Mutating a nanobody against an Actinomycetes helix-hairpin-helix domain-containing protein

Target sequence: MQVRALVSHHLDRGDRFDGVKIGRPATGALIDAGYLSISDLPSDLHDLASLHGVGPAALERLADARG

Starting nanobody, numbered sequentially along the chain: DVQLVESGGGLVQAGGSLRVSCAASGRTSSIVVVGWFRQAPGKEREFVAAIIWVNGRTYYADSVKGRFTISRDSAKNTVYLQMNSLKPEDTAVYYCAAKERFDLELLVLPDGYDYWGQGTQVTVSS

Predicted structure:
Amino acid sequence: MQVRALVSHHLDRGDRFDGVKIGRPATGALIDAGYLSISDLPSDLHDLASLHGVGPAALERLADARG
Amino acid sequence: DVQLVESGGGLVQAGGSLRVSCAASGRTSSIVVVGWFRQAPGKEREFVAAIIWVNGRTYYADSVKGRFTISRDSAKNTVYLQMNSLKPEDTAVYYCAAKERFDLELLVLPDGYDYWGQGTQVTVSS
């Protein structure tokens, strides 16, 4: 198990999630729910709206980052 | 108020296979991680495997990597541990556990889990 590599990459509960600036509340909420990268996100990002701290701006930035 | 019930334990010969199951009930929407731990007589409970509910990412202890596979059936709120190439040292009570919040540093630690099952005995004879 390569816990150290994941820790260095995804345990930073700052304002960026997988390099995308969505703010600390949204970043923490995604990590707490088990999402570790953009590729982990559901295809319909509105599924994330139920997470406390994930607002419309965060969803828009995540959608933009996926293309 | 999450309940976890393990099943599928038993006696198996070395080199054999066994699948244990963990059925979750109650407030299952709060589950983020399901893990398997095991405890042999006279030893501390040790991490075996874990799976993240939303994305299926898996983690394994080095001692079981390549032999054990953790998986999930979301339709049944059930997690499985397929154990192949079993060795006598795999003999233990296997416990299912659940976490409500992902924390990689606590993933392998029993104290990091919020709910526990009662365990199922797996005995591997030589």

All structures and binding changes here are computed predictions, not measurements.

1. Q: In the starting nanobody, Asn55 hydrogen-bonds to target Gly34 and Asp40, Arg57 forms a salt bridge with that aspartate, and Phe102 lies against target Ile31, Gly34 and Leu36. Is any binding penalty predicted from N55Y/R57P/F102M?

A: Yes, a penalty, so the starting design remains the incumbent. The candidate has no reliable bound pose. Proline cannot keep the salt bridge and methionine lacks the aromatic ring, but the cost cannot be assigned to any one mutation.

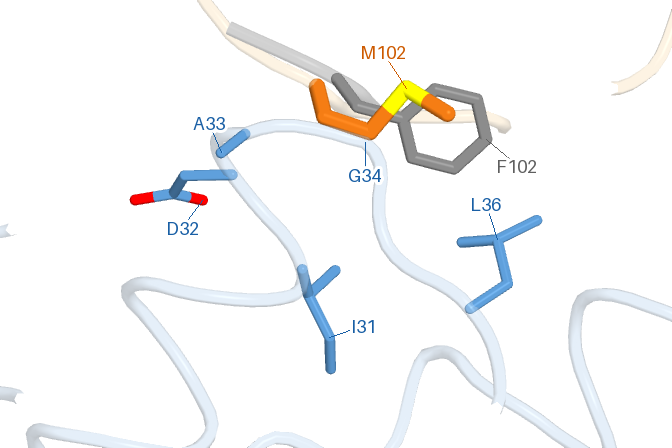
F102M is overlaid on the earlier pose near target Ile31, Asp32 and Leu36, with the old side chain gray, the new one orange and target residues blue. Dashes in these pictures mark polar contacts in a single prediction; some don't hold up in repeat predictions, and the text doesn't count them.

2. Q: The binder's Asn55, in CDR2, bonds to target Gly34 and Asp40, while Leu104, in CDR3, rests on target Val3, Leu6, Val7 and Leu11. Is N55T/L104E neutral for predicted binding?

A: No, it is beneficial, and this candidate becomes the incumbent. Thr55 touches target Tyr35 and Asp40, Glu104 keeps only target Leu11, and the binder's Tyr59 gains contact with target Val7. A compact threonine may fit the target loop better, and glutamate may suit the positive charge of nearby target Arg13. Either mutation could be responsible.

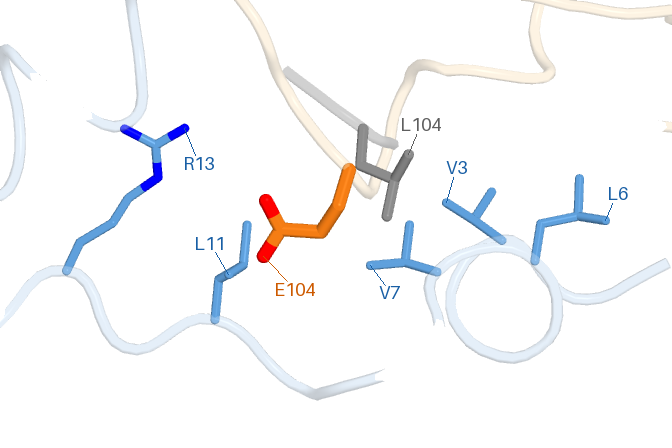
L104E is shown with target Val3, Leu6, Val7, Leu11 and Arg13.

3. Q: The binder's Arg57, in CDR2, touches target Leu36, hydrogen-bonds to target Ser37 and pairs with target Asp40. Leu109 and Asp114, in CDR3, make no lasting contact. Is R57H/L109E/D114K predicted to bind more strongly or more weakly than the incumbent?

A: More strongly, and all three mutations carry forward. His57 stays against target Leu36 and hydrogen-bonds to target Asp40, while Thr55 gains a hydrogen bond to the backbone of target Gly34. The shorter histidine may help CDR2 settle, though indirect effects of the CDR3 mutations cannot be excluded.

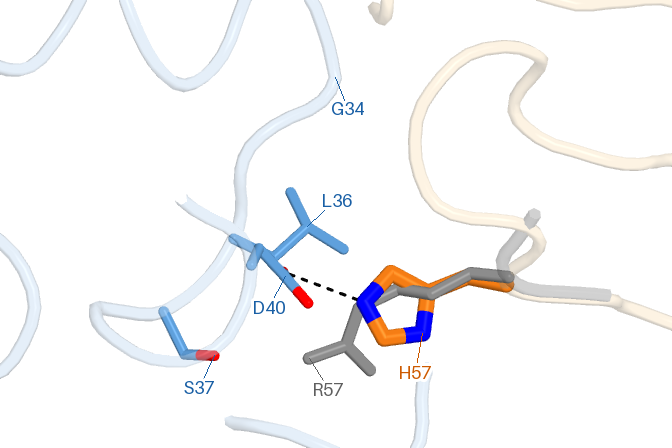
R57H is shown with target Leu36, Ser37 and Asp40.

4. Q: The incumbent's Thr55 and His57 together meet target Gly34, Tyr35, Leu36 and Asp40. Its Glu104 now touches target Val7 and Leu11 and forms a salt bridge with target Arg13. Is any binding penalty expected from T55N/H57R/E104L?

A: Yes, a large one, and the incumbent stands. Restoring these starting residues leaves no dependable pose. Since the binder still carries Glu109 and Lys114, those two appear insufficient to sustain the earlier gains.

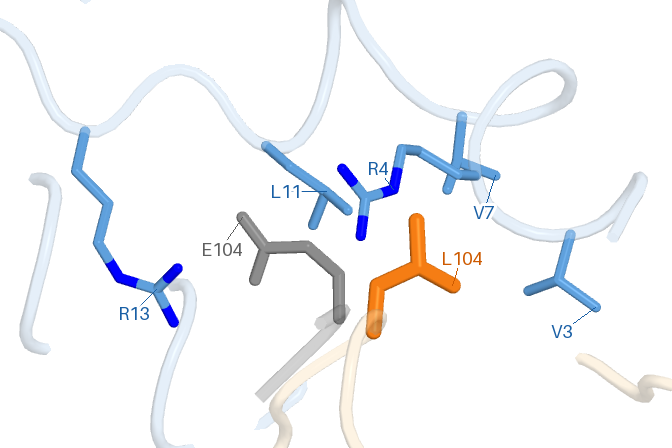
E104L is shown with target Val7, Leu11 and Arg13.

5. Q: The binder's Thr55 contacts target Gly34, Tyr35 and Asp40, His57 hydrogen-bonds to that aspartate, and Glu100, in CDR3, only grazes target Asp32. Is T55S/H57F/E100Y neutral as far as modelled binding goes?

A: No, it is highly detrimental and is dropped. Ser55 keeps the bond to target Gly34 but loses target Tyr35, Phe57 touches only target Leu36, and Tyr100 finds no steady partner. Phenylalanine's inability to hydrogen-bond to target Asp40 is a plausible cause, though this candidate does not isolate it.

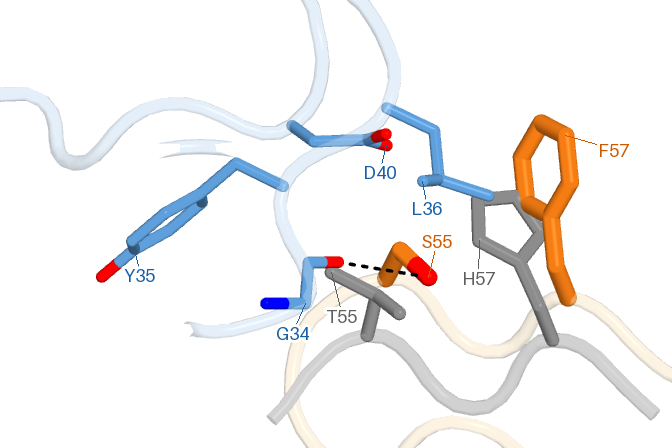
T55S/H57F is shown with target Gly34, Tyr35, Leu36 and Asp40.

6. Q: The binder's Trp53 lies in CDR2 but has no consistent contact with the target. Is W53L a stronger or weaker predicted binder than the incumbent?

A: Stronger, and it becomes the new incumbent. Leu53 has no consistent contact either. The gain belongs to this single mutation, but the contacts do not explain it.

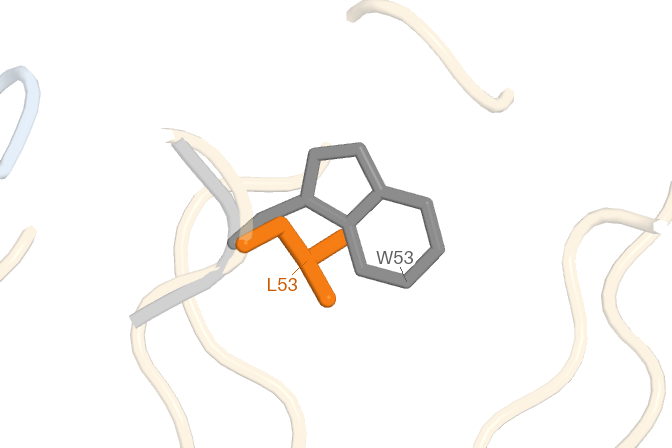
W53L is shown with no target residue close enough to draw.

7. Q: The binder's Phe102, in CDR3, nestles among target Val7, Ile31, Asp32 and Leu36, and its backbone hydrogen-bonds to target Arg13 and Asp32. Its neighbor Asp103 brushes target Arg13. Is there any computed binding penalty from F102M/D103P?

A: Yes, a heavy one, and neither mutation is kept. No convincing complex emerges. Flexible methionine may fill the hydrophobic site less well than a flat ring, and proline could distort the adjacent hydrogen-bonded backbone.

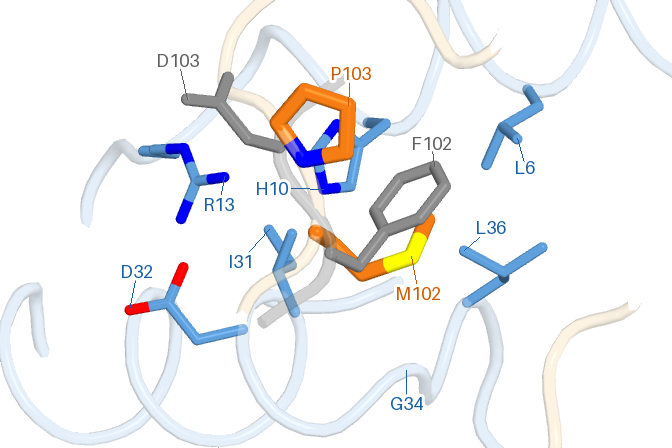
F102M/D103P is shown with target Arg13, Ile31, Asp32 and Leu36.

8. Q: The binder's Glu104 lies along target Val7 and Leu11 and pairs with target Arg13. Is E104R a neutral change for predicted binding?

A: No, it is strongly detrimental, so glutamate stays. Arg104 touches only target Leu11, and the salt bridge is gone. Elsewhere, Thr55 loses its bond to target Gly34, and Tyr59 loses target Leu6. Placing a positive charge near target Arg13 probably causes repulsion that unsettles the wider interface.

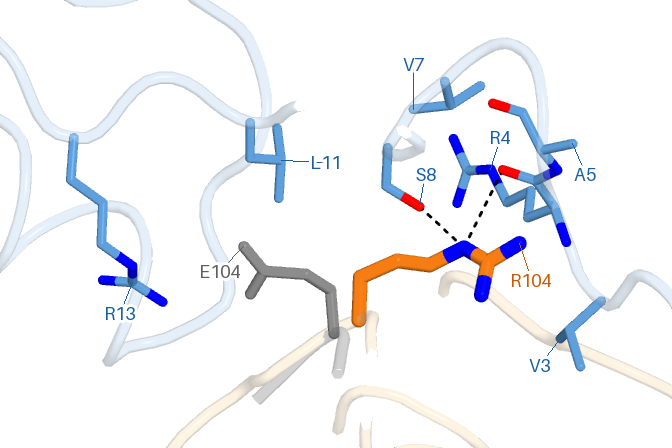
E104R is shown with target Val7, Leu11 and Arg13.

9. Q: In the binder's CDR2, Ile52 sits against target Gly34 and Leu36, and Tyr59 against target Leu6 and Val7. Its Asp103 skims target Arg13. Is I52L/Y59E/D103T expected to bind more strongly or more weakly than the incumbent?

A: Far more weakly, and it is discarded. Its placement is too uncertain to assign contacts. Trading an aromatic ring for a carboxylate beside a hydrophobic helix face is a likely cost, though the other mutations may contribute.

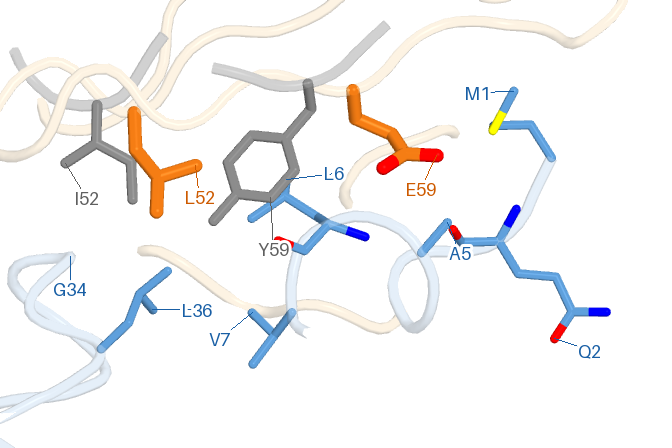
I52L/Y59E is shown with target Leu6, Val7, Gly34 and Leu36.

10. Q: The binder's Thr55 hydrogen-bonds to the backbone of target Gly34 and touches target Tyr35 and Asp40. Is any binding penalty predicted from T55S?

A: Essentially none, and no bonus either, so the incumbent keeps threonine. Ser55 retains the hydrogen bond and the contact with target Asp40, losing target Tyr35. A small hydroxyl-bearing side chain seems sufficient. This also points to H57F, E100Y or the combination of changes as the problem in candidate 5.

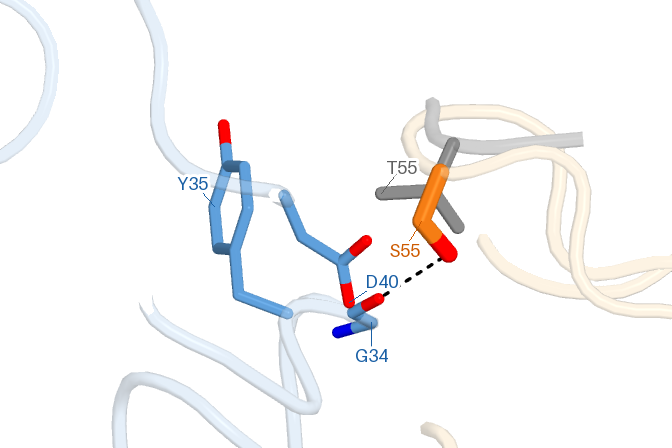
T55S is shown with target Gly34, Tyr35 and Asp40.

11. Q: The binder's Val54, in CDR2, leans on target Gly34 and Tyr35, while its Arg101 and Glu104 form salt bridges with target Asp32 and Arg13, respectively. Is V54L/R101Y/E104V neutral for computed binding?

A: No, it is very detrimental, and the incumbent holds. The candidate finds no well-defined position on the target. Neither salt bridge can survive these mutations, and leucine may crowd the target loop, but their separate effects are unresolved.

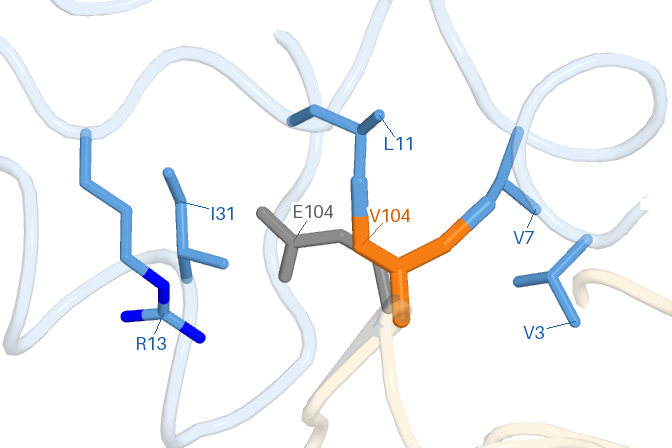
E104V is shown with target Val7, Leu11 and Arg13.

12. Q: The binder's Val32, in CDR1, touches target Ala33, and Phe102 occupies the site around target Val7, Ile31 and Leu36. Is V32N/F102L a stronger or weaker predicted binder than the incumbent?

A: Much weaker, and it is set aside. There is no trustworthy pose to inspect. Leucine is hydrophobic but may be too small to replace the ring, while asparagine puts a polar group at a nonpolar contact.

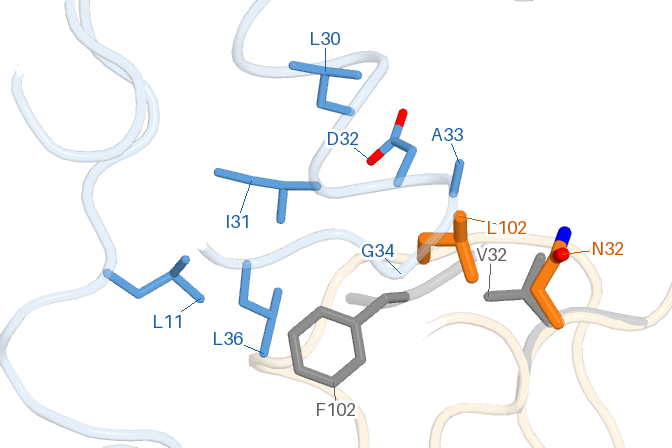
V32N/F102L is overlaid on the earlier pose near target Ile31, Ala33 and Leu36.

13. Q: The binder's Arg101, in CDR3, lies against target Asp32 and forms a salt bridge with it. Is any binding penalty expected from R101F?

A: None to speak of, and no bonus, so arginine stays. Phe101 still touches target Asp32, without the charge pairing. That salt bridge therefore seems dispensable, at least when another large side chain maintains the contact.

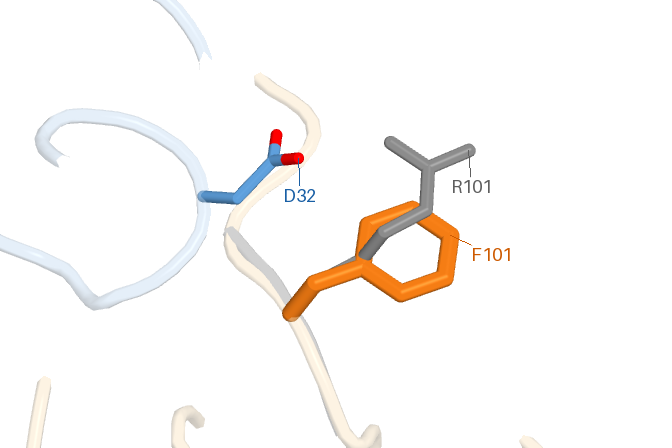
R101F is shown with target Asp32.

14. Q: The binder's Val32 meets target Ala33, and Phe102 combines hydrophobic contacts with backbone hydrogen bonds to target Arg13 and Asp32. Is V32L/F102P neutral as far as predicted binding goes?

A: No, it is severely detrimental and goes no further. The bound arrangement is uncertain. Proline removes the aromatic ring, restricts the backbone and has no amide hydrogen to donate, making it the likelier cause, although V32L is not tested alone.

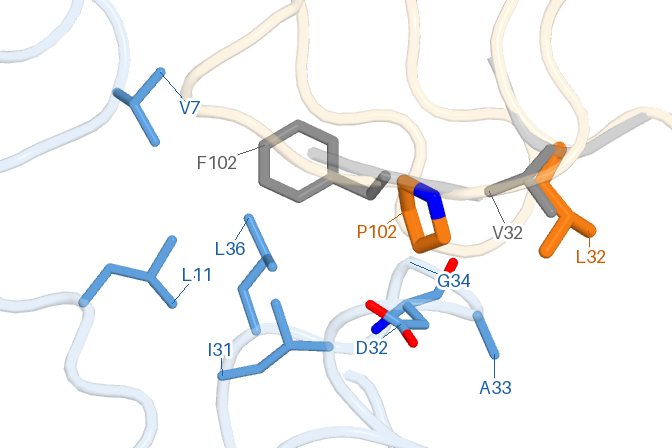
V32L/F102P is overlaid on the earlier pose near target Ile31, Asp32, Ala33 and Leu36.

15. Q: The binder's Thr55 and His57 hydrogen-bond to target Gly34 and Asp40, respectively. Is T55Q/H57F modelled as a stronger or weaker binder than the incumbent?

A: Far weaker, leaving the incumbent unchanged. No clear binding mode appears. Glutamine may be too long for a spot that accepts threonine and serine, and phenylalanine again offers no polar partner for target Asp40.

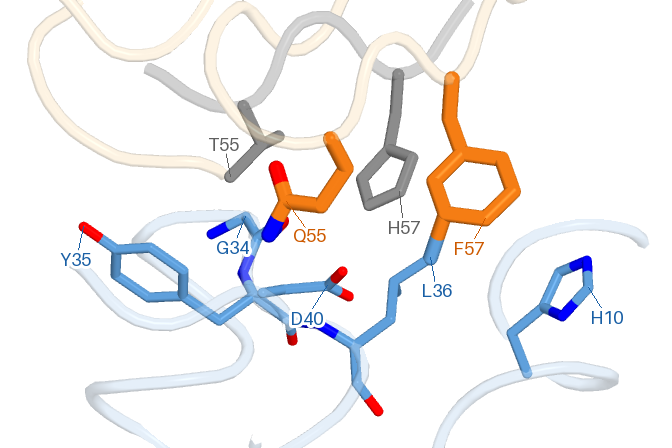
T55Q/H57F is shown with target Gly34, Tyr35, Leu36 and Asp40.

16. Q: The binder's Thr55 sits beside target Tyr35 and Asp40 while bonding to target Gly34. Is there any predicted binding penalty from T55H?

A: Yes, a large one, so threonine is retained. His55 makes the same contacts, but the binder's His57 no longer fits closely against target Leu36 and Asp40. Phe102 gains a contact with target Gly34. The bulkier ring at position 55 probably displaces His57, which suggests that a mutation can preserve its own contacts while spoiling a neighbor's.

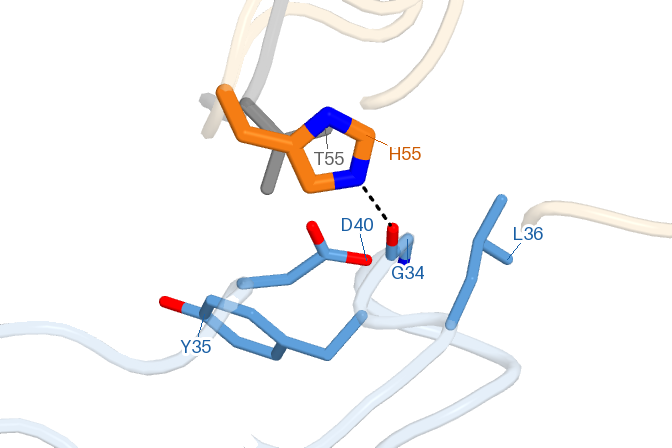
T55H is shown with target Gly34, Tyr35, Leu36 and Asp40.

17. Q: The binder's Ile52 and Val54 cover the target loop from Gly34 to Leu36, and Phe102 also meets that leucine. Is I52R/V54M/F102M neutral for modelled binding?

A: No, it is highly detrimental and is not adopted. The candidate cannot be placed with confidence. Arginine brings length and charge to a largely nonpolar contact, and the methionines may fit less snugly than the residues they replace. Any of these could contribute.

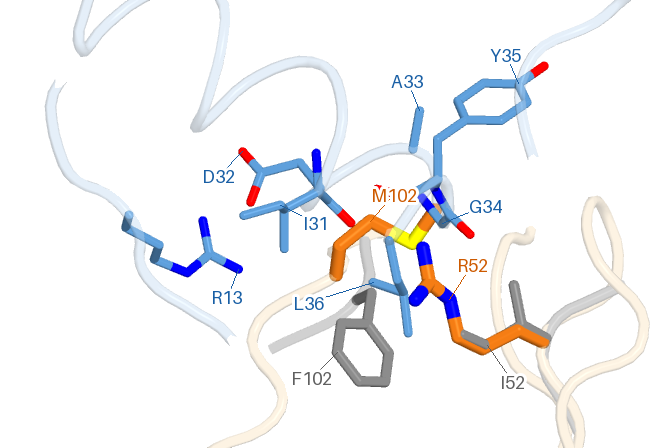
I52R/F102M is overlaid on the earlier pose near target Ile31, Gly34, Tyr35 and Leu36.

18. Q: The binder's Ile52 touches target Gly34 and Leu36, Thr55 lies against target Asp40, and Glu105, in CDR3, just reaches target Val3. Is I52V/T55D/E105Q predicted to bind more strongly or more weakly than the incumbent?

A: Much more weakly, so the incumbent remains. Without a reliable pose, the explanation is tentative: Asp55 could repel target Asp40, and the shorter Val52 could leave a gap beside target Leu36.

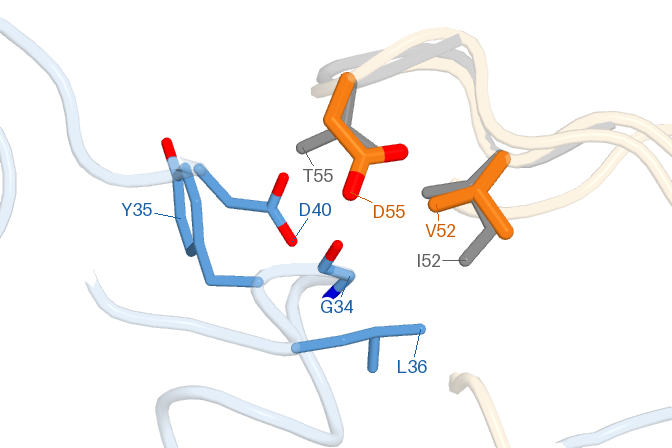
I52V/T55D is overlaid on the earlier pose near target Gly34, Leu36 and Asp40.

The best design overall is candidate 6, which carries W53L/N55T/R57H/L104E/L109E/D114K relative to the start. Its predicted binding is far better than the starting nanobody's, although confidence in its modelled interface is only moderate.

Final sequence: DVQLVESGGGLVQAGGSLRVSCAASGRTSSIVVVGWFRQAPGKEREFVAAIILVTGHTYYADSVKGRFTISRDSAKNTVYLQMNSLKPEDTAVYYCAAKERFDEELLVEPDGYKYWGQGTQVTVSS

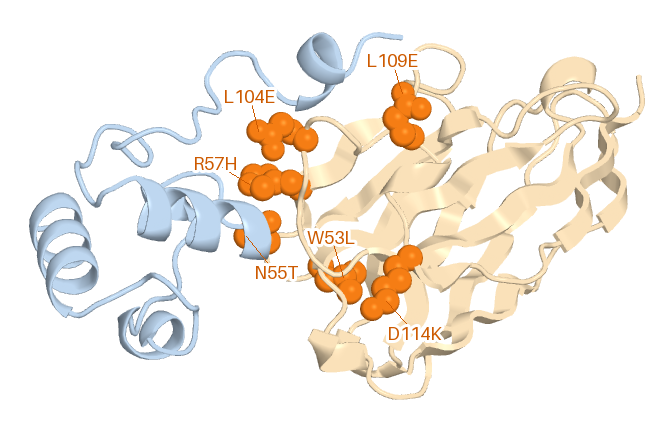
The final complex is shown with the target pale blue, the binder pale orange and the side chains that differ from the start as orange spheres.

The predictions favor a binder that holds the target's Gly34 to Leu36 loop and nearby Asp40 with CDR2. Binder position 55 suits a small hydroxyl-bearing residue, threonine or serine. Position 57 appears to suit histidine, which can both touch target Leu36 and hydrogen-bond to target Asp40. Leucine is preferred to tryptophan at binder position 53, for reasons the contacts do not reveal.

In CDR3, the predictions favor Phe102 in the hydrophobic site formed by target Val7, Ile31 and Leu36, and Glu104 beside target Arg13. Binder position 101 accepts arginine or phenylalanine. The binder's Val32, Ile52, Val54 and Tyr59 supply further nonpolar contacts. These four and Phe102 look worth keeping, since every candidate that changes them fares worse, although none is mutated alone.

The clearest things to avoid for predicted binding are a bulky histidine at binder position 55 and a positively charged arginine at 104, each costly by itself. Combined mutations also argue, less firmly, against long or acidic side chains at 55, phenylalanine or proline at 57, charge at 52 or 59, and proline at 102 or 103.